The surface this binder covers is a largely hydrophobic patch formed by neighbouring helices of a bacterial anti-sigma factor antagonist, with polar side chains around its rim. The binder is a helical miniprotein of 65 residues. All structures and binding effects described here are computed, not measured.

Target sequence: MPNYEANYEKIEEDIIKINLKGFLDAHTASDFEDLLTKLIDDGNIKFLVDLNELDYISSTGLGVFMGYIEQIRDKGGDIKFVNVPKNIYKIFSVLGFSTIYEIYDKKDKAVKNF

Starting binder sequence: MTYEELKRKILEKLIKIAEKNGKFEDLDFLKKFFNDEGKLSYKEFFKALDKFFKEHPELFEKLLQ

Predicted starting complex, target first:
């Protein structure tokens, strides 16, 4: 399964940290959407997405986040990113994710701003 | 910035790059996309954009510059 892996853990009392690995694209986006919607359905509204091990993300992959951010923020939560590799940050920047989402170098700083 | 403003900003960049590089077939597609004929959701917009970049990798490369 080299194309996509995800795991998650609860950090602090109420933040879910999602660790994505490999490729988040048109072929794997539904798997990630399934995970994200399950976590939202369980009542979670604060998500820290760690991209340290993500090799690639396409605009289809980005679209999963765009599909749920308003719902999450309406409930008082957020989706924040940490450890975004340079190649992925370029994609984030040109497609405007850096203006919609908070992106942090370090987990601790992101956690403090929830 | 609203999500509609983001969509417009992305498409305007791509239109400018396509014009500058003589990619006139790409312009027809982009203009249709810009008119938002289907009122695409953000998810649908980014999915359609992904398909466009796969078909036009040179425009994606120039966008990243």
């Amino acid at each position: 399964m080299p194309n996509y892996e995800a795991n998650y853990e609860k950090i602090e009392e109420d933040i879910i940290k999602i660790n994505l690995k490999g490729f988040l694209d048109a072929h794997t986006a539904s798997d990630f959407e399934d995970l994200l919607t399950k976590l939202i359905d369980d009542g979670n509204i604060k998500f820290l997405v760690d991209l340290n091990e993500l090799d690639y993300i396409s605009s289809t992959g980005l679209g999963v986040f765009m599909g749920y951010i308003e719902q999450i923020r309406d409930k008082g939560g957020d989706i924040k990113f940490v450890n975004v590799p340079k190649n992925i940050y370029k994609i984030f920047s040109v497609l405007g994710f850096s203006t919609i989402y908070e992106i942090y170098d370090k987990k601790d700083k992101a956690v403090k701003n929830f | 910035m609203t999500y509609e403003e983001l969509k417009r900003k992305i498409l305007e960049k791509l239109i400018k790059i396509a014009e500058k590089n003589g990619k006139f077939e790409d312009l027809d597609f982009l203009k249709k996309f810009f008119n938002d004929e289907g009122k695409l959701s953000y998810k649908e917009f980014f999915k359609a954009l992904d398909k466009f970049f796969k078909e036009h990798p040179e425009l994606f490369e120039k966008l990243l510059q």

The binder's first helix lays Y3, L6 and I10 against the target, its third contributes Y42, K43, F46, L49 and D50, and its fourth adds L63 and L64. Each step mutates the incumbent, the best binder so far, and is compared with it.

Step 1 makes K43E and F46K, and the predicted effect on binding is strongly unfavorable. In the incumbent, K43 forms a salt bridge with target E33, while F46 lies against target S59, G63 and M66. The variant cannot be placed confidently on the target. Like charges facing each other and a lysine in a nonpolar site could each be responsible.

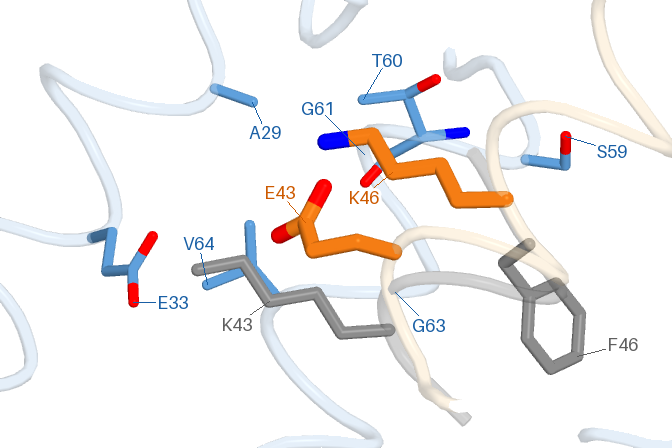
F46K and K43E overlaid on the earlier pose near target E33, S59 and G63, with old side chains gray, new ones orange and target residues blue. Throughout, dashed lines are the polar contacts of just the one model drawn; the description keeps to bonds found in a majority of the models.

The binder with Y3N and F46N, step 2, is predicted to be a much weaker hit. Y3 normally covers target M66, E70 and I100, so two interface rings give way to small polar amides. No reliable pose emerges, plausibly because too much nonpolar surface is gone.

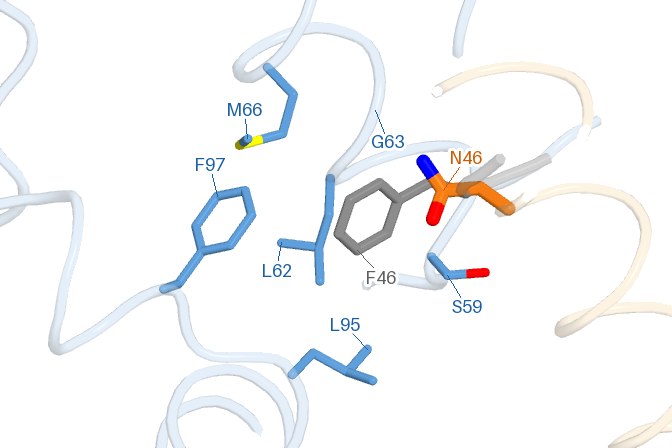
F46N overlaid on the earlier pose among target S59, L62, G63, M66, L95 and F97.

For T2P with E58H, step 3, computed affinity is higher. Neither binder position touches the target steadily, before or after, although neighbouring Y3 gains a hydrogen bond to target R73. Proline often suits the start of a helix, but any benefit here would be indirect. Both mutations are carried forward.

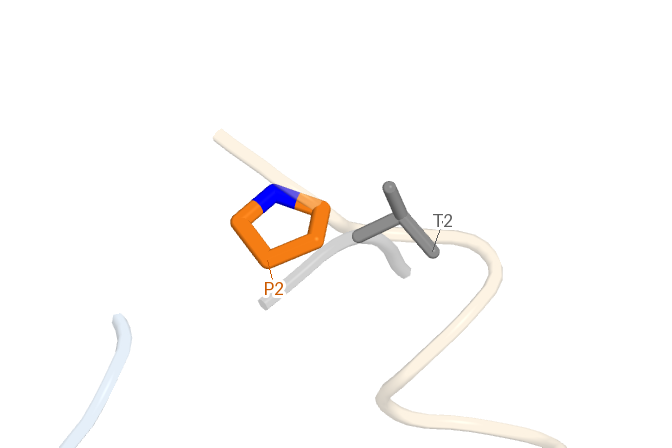
T2P, with no target residue near enough to draw.

Step 4 introduces L6N and D50Q, and the modelled hold becomes far looser. L6 had nestled against target M66, G96 and I100, while D50 hydrogen-bonded to target S58, S59 and T60. With a hydrophobic contact and a polar anchor altered together, the lack of a credible pose cannot be pinned on either.

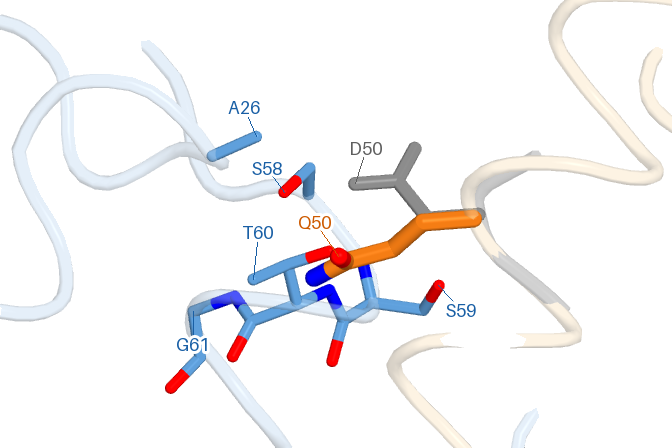
D50Q overlaid on the earlier pose beside target S58, S59 and T60.

With D28A and D50Q in step 5, predicted binding comes out much weaker, again without a dependable pose. Binder D28 has no lasting target contact, so suspicion falls on position 50. Target S59 and T60 begin a helix, where exposed backbone NH groups welcome a short carboxylate. Glutamine is longer and uncharged.

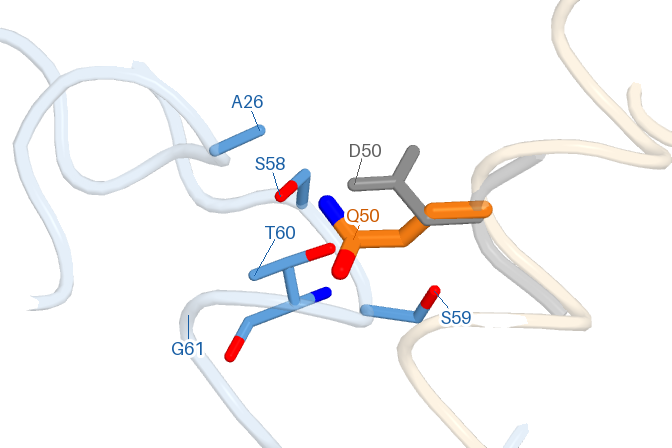
D50Q superimposed on the earlier pose, with target A26 and S58 through G61.

Step 6 brings L49R and L63Y, and expected affinity worsens sharply. Binder L49 had rested on target S59, and binder L63 on target V94. The variant finds no convincing placement, perhaps because these sites tolerate added charge or bulk poorly.

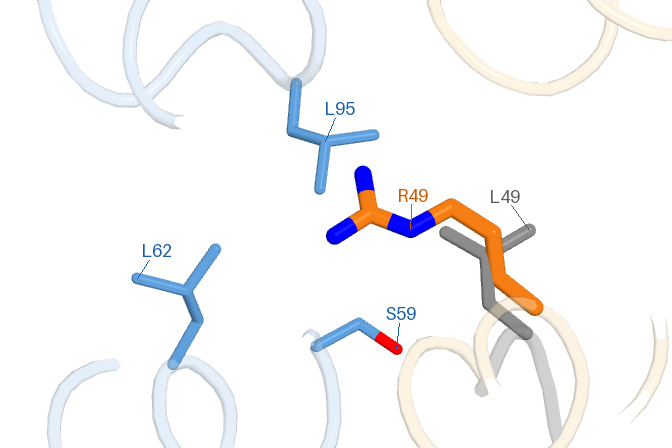
L49R overlaid on the earlier pose near target S59, L62 and L95.

In step 7, Y3M and L63V have an unfavorable predicted effect. Binder M3 keeps tyrosine's contacts with target I69, E70 and I100, but loses target M66 and the hydrogen bond to R73. Binder V63 still reaches target V94, and F46 picks up target L95. The missing ring is the more visible loss, though the shorter valine may contribute.

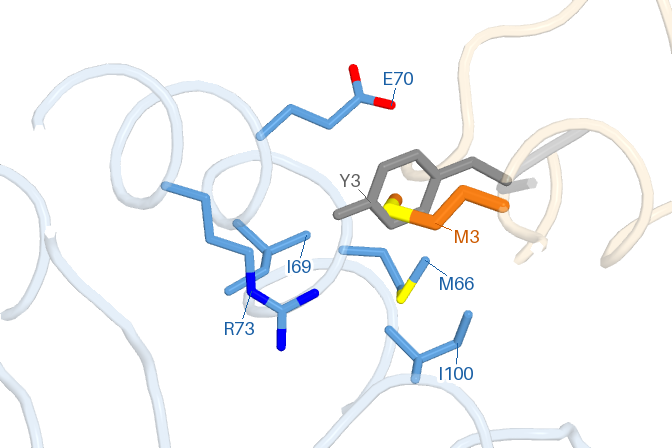
Y3M with target M66, I69, E70, R73 and I100.

The binder with Y42N, step 8, is a stronger predicted hit and becomes the incumbent. Asparagine touches target M66 just as tyrosine did. Elsewhere, K43 gains contact with target G63, and Y3 gives up its hydrogen bond to target R73. A compact residue may let the third helix seat better, and this single mutation shows that the model needs no ring here.

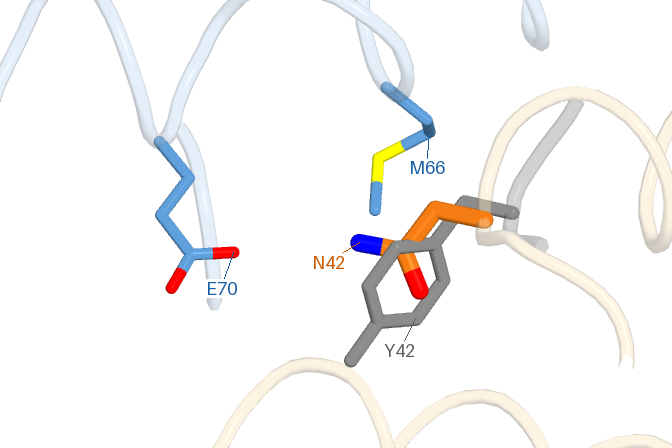
Y42N next to target M66 and E70.

For D26E with D50Q, step 9, computed affinity is far lower. Binder D26 makes no steady contact, and its replacement is conservative. No trustworthy pose is found, which again points to losing the hydrogen bonds from D50 to target S58 and T60.

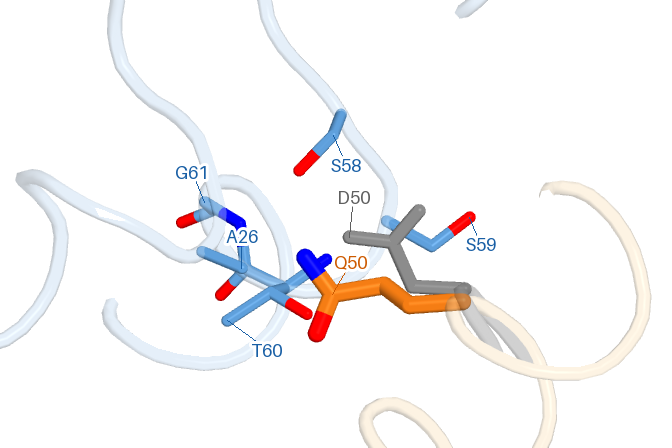
D50Q laid onto the earlier pose at target S58, S59 and T60.

Step 10 combines K43M and D50Q, and the modelled grip is much looser. The mutations remove the lysine that pairs with target E33 and the aspartate that engages target S58 and T60, and the pose becomes uncertain. Either could matter, but D50Q has now accompanied a large drop with every partner tried.

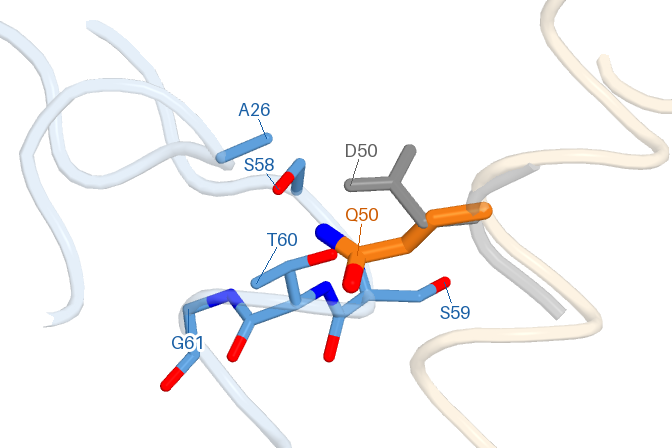
D50Q overlaid on the earlier pose, facing target A26, S58, S59 and T60.

With L6Q and F46M in step 11, predicted binding is weaker. Binder Q6 retains target G96 but lets go of M66 and I100. Binder M46 still meets target S59, L62 and G63 and makes a backbone hydrogen bond to S59, yet it too loses M66. Binder K13's hydrogen bond to the target V94 backbone also disappears, as do the contacts of Y3 with target I69 and D50 with target S59. Thinner hydrophobic cover around target M66 is a likely cost.

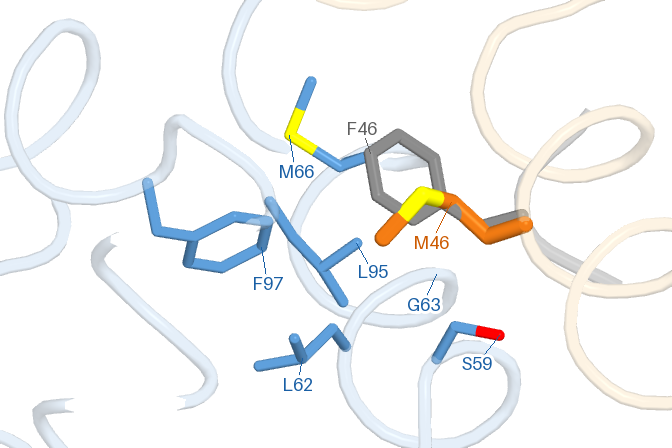
F46M among target S59, L62, G63, M66, L95 and F97.

Step 12 tries N42M and L49E, and expected affinity falls steeply. N42 had touched target M66, and L49 target S59, but the variant's placement is unreliable. Both charged replacements of L49 have now fared badly, suggesting a nonpolar preference, although neither was tested alone.

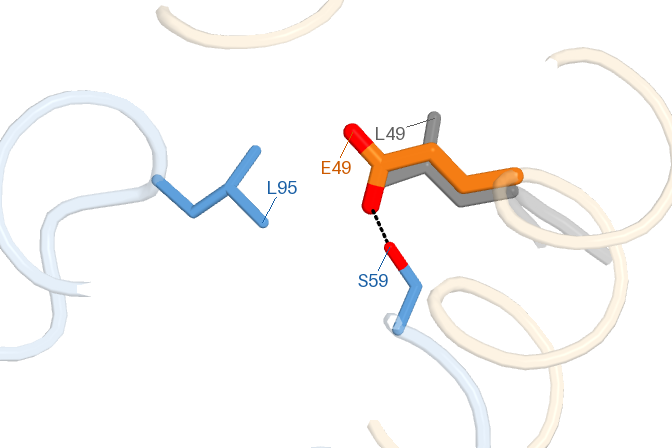
L49E near target S59 and L95.

In step 13, K39G, K47V and A48K have a favorable predicted effect, and all three are kept. Binder positions 39 and 48 have no steady target contact with either residue, and V47 only grazes target T60, as lysine did. The contacts do not explain this gain.

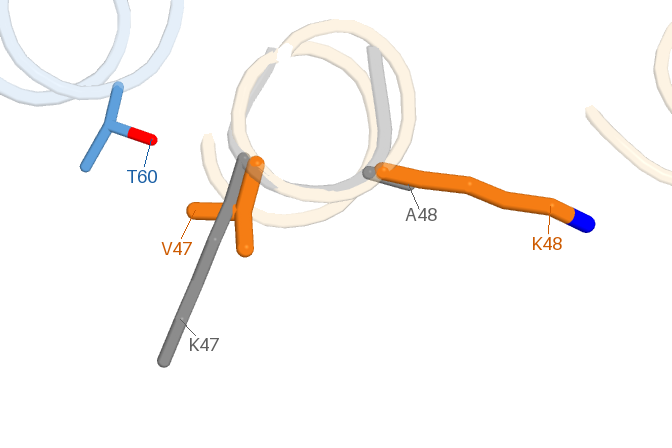
K47V and A48K, with target T60.

The binder with K23W and K43M, step 14, is predicted to be a stronger hit and takes over as incumbent. Position 23, in a binder loop, makes no steady target contact either way. M43 trades the salt bridge and the contact with target G63 for packing against target E33, G67 and Y68. Meanwhile Y3 regains target M66, and N42 forms a hydrogen bond to that residue's backbone. Nonpolar packing may be worth more here than an exposed ion pair, though W23 could share the credit. The result also suggests that D50Q drove the drop in step 10.

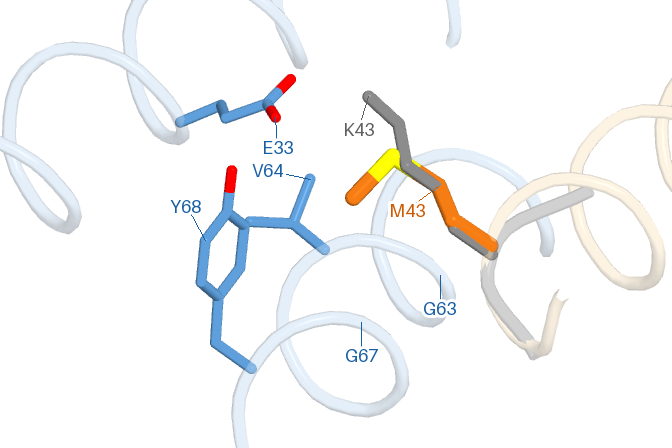
K43M with target E33, G63, V64, G67 and Y68.

For K16R, step 15, computed affinity is similar, so the incumbent stays. Neither side chain engages the target steadily from this spot on the first helix, and the positive charge is conserved.

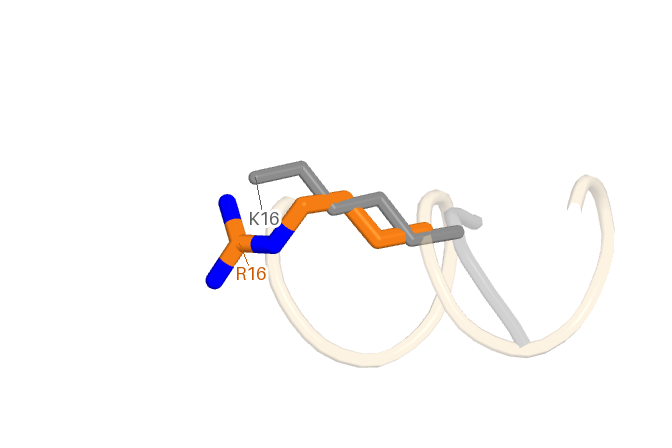
K16R, with no target residue close enough to show.

Step 16 makes N42Q, and the modelled hold is far looser. Asparagine packed against target M66 and hydrogen-bonded to its backbone, whereas glutamine merely brushes target M66 and G67. Y3 also loses target M66, I69 and E70. New contacts from M43 to target V64, and from the F46 and D50 backbones to target S59, do not compensate. One extra methylene seems enough to misplace the amide and shift the binder.

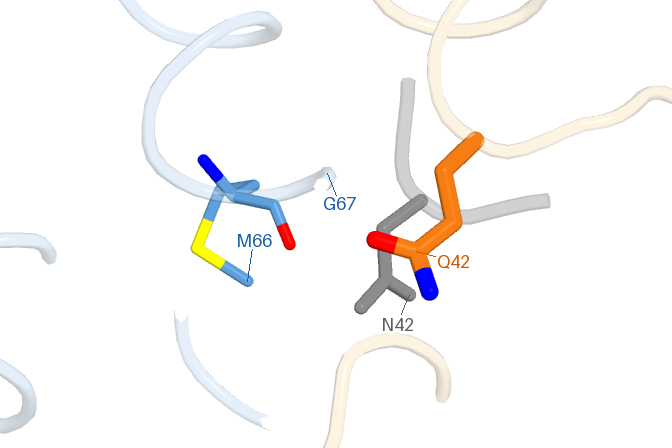
N42Q beside target M66 and G67.

With L6M, M43A and L49M in step 17, predicted binding comes out much weaker. Binder M6 keeps target M66, G96 and I100 but loses F97. A43 no longer reaches target E33 or Y68 and only skims G63, M66 and G67, while M49 moves from target S59 to L95. N42's hydrogen bond vanishes, although F46 and D50 gain contacts around target S59. Truncating position 43 is a plausible cause, but it is not isolated.

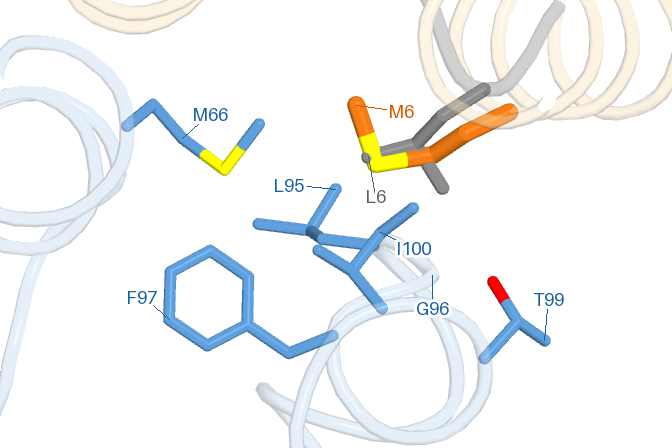
L6M with target M66, L95, G96, F97, T99 and I100.

The overall best is therefore the design from step 14, carrying T2P, K23W, K39G, Y42N, K43M, K47V, A48K and E58H. It is predicted to bind far better than the starting design, and its interface is modelled with confidence.

Final binder sequence: MPYEELKRKILEKLIKIAEKNGWFEDLDFLKKFFNDEGGLSNMEFFVKLDKFFKEHPHLFEKLLQ

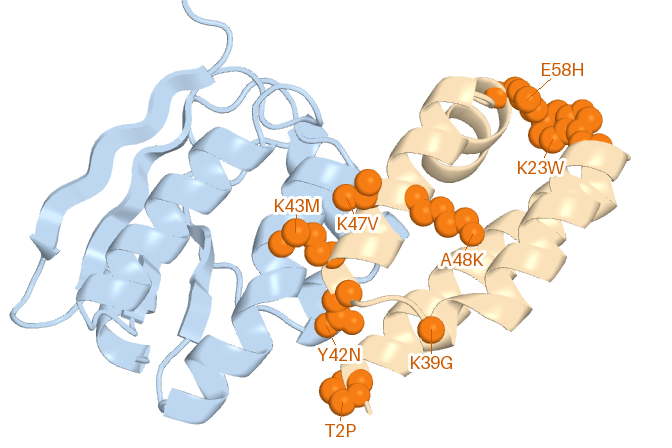
The final complex, with the target pale blue, the binder pale orange and side chains that differ from the start as orange spheres.

For this target, the predictions favor broad hydrophobic cover of its M66, F97 and I100, supplied together by aromatic rings at binder positions 3 and 46 and leucine at 6. They favor asparagine at binder 42, which reaches the target M66 backbone, and methionine at 43, lying against target E33, G67 and Y68. At binder 50, they favor aspartate, hydrogen-bonded to target S58 and T60, with leucine beside it at 49. Binder I10, K13, L63 and L64 complete the interface along target K90, I91, V94 and L95, though of these only L63 was varied.

The clearest thing to avoid is glutamine at binder 42, followed by glutamine at 50. On the less direct evidence of combined mutations, the predictions also disfavor polar or charged residues at 3, 6, 46 and 49 in place of the existing rings and leucines, and glutamate or alanine at 43.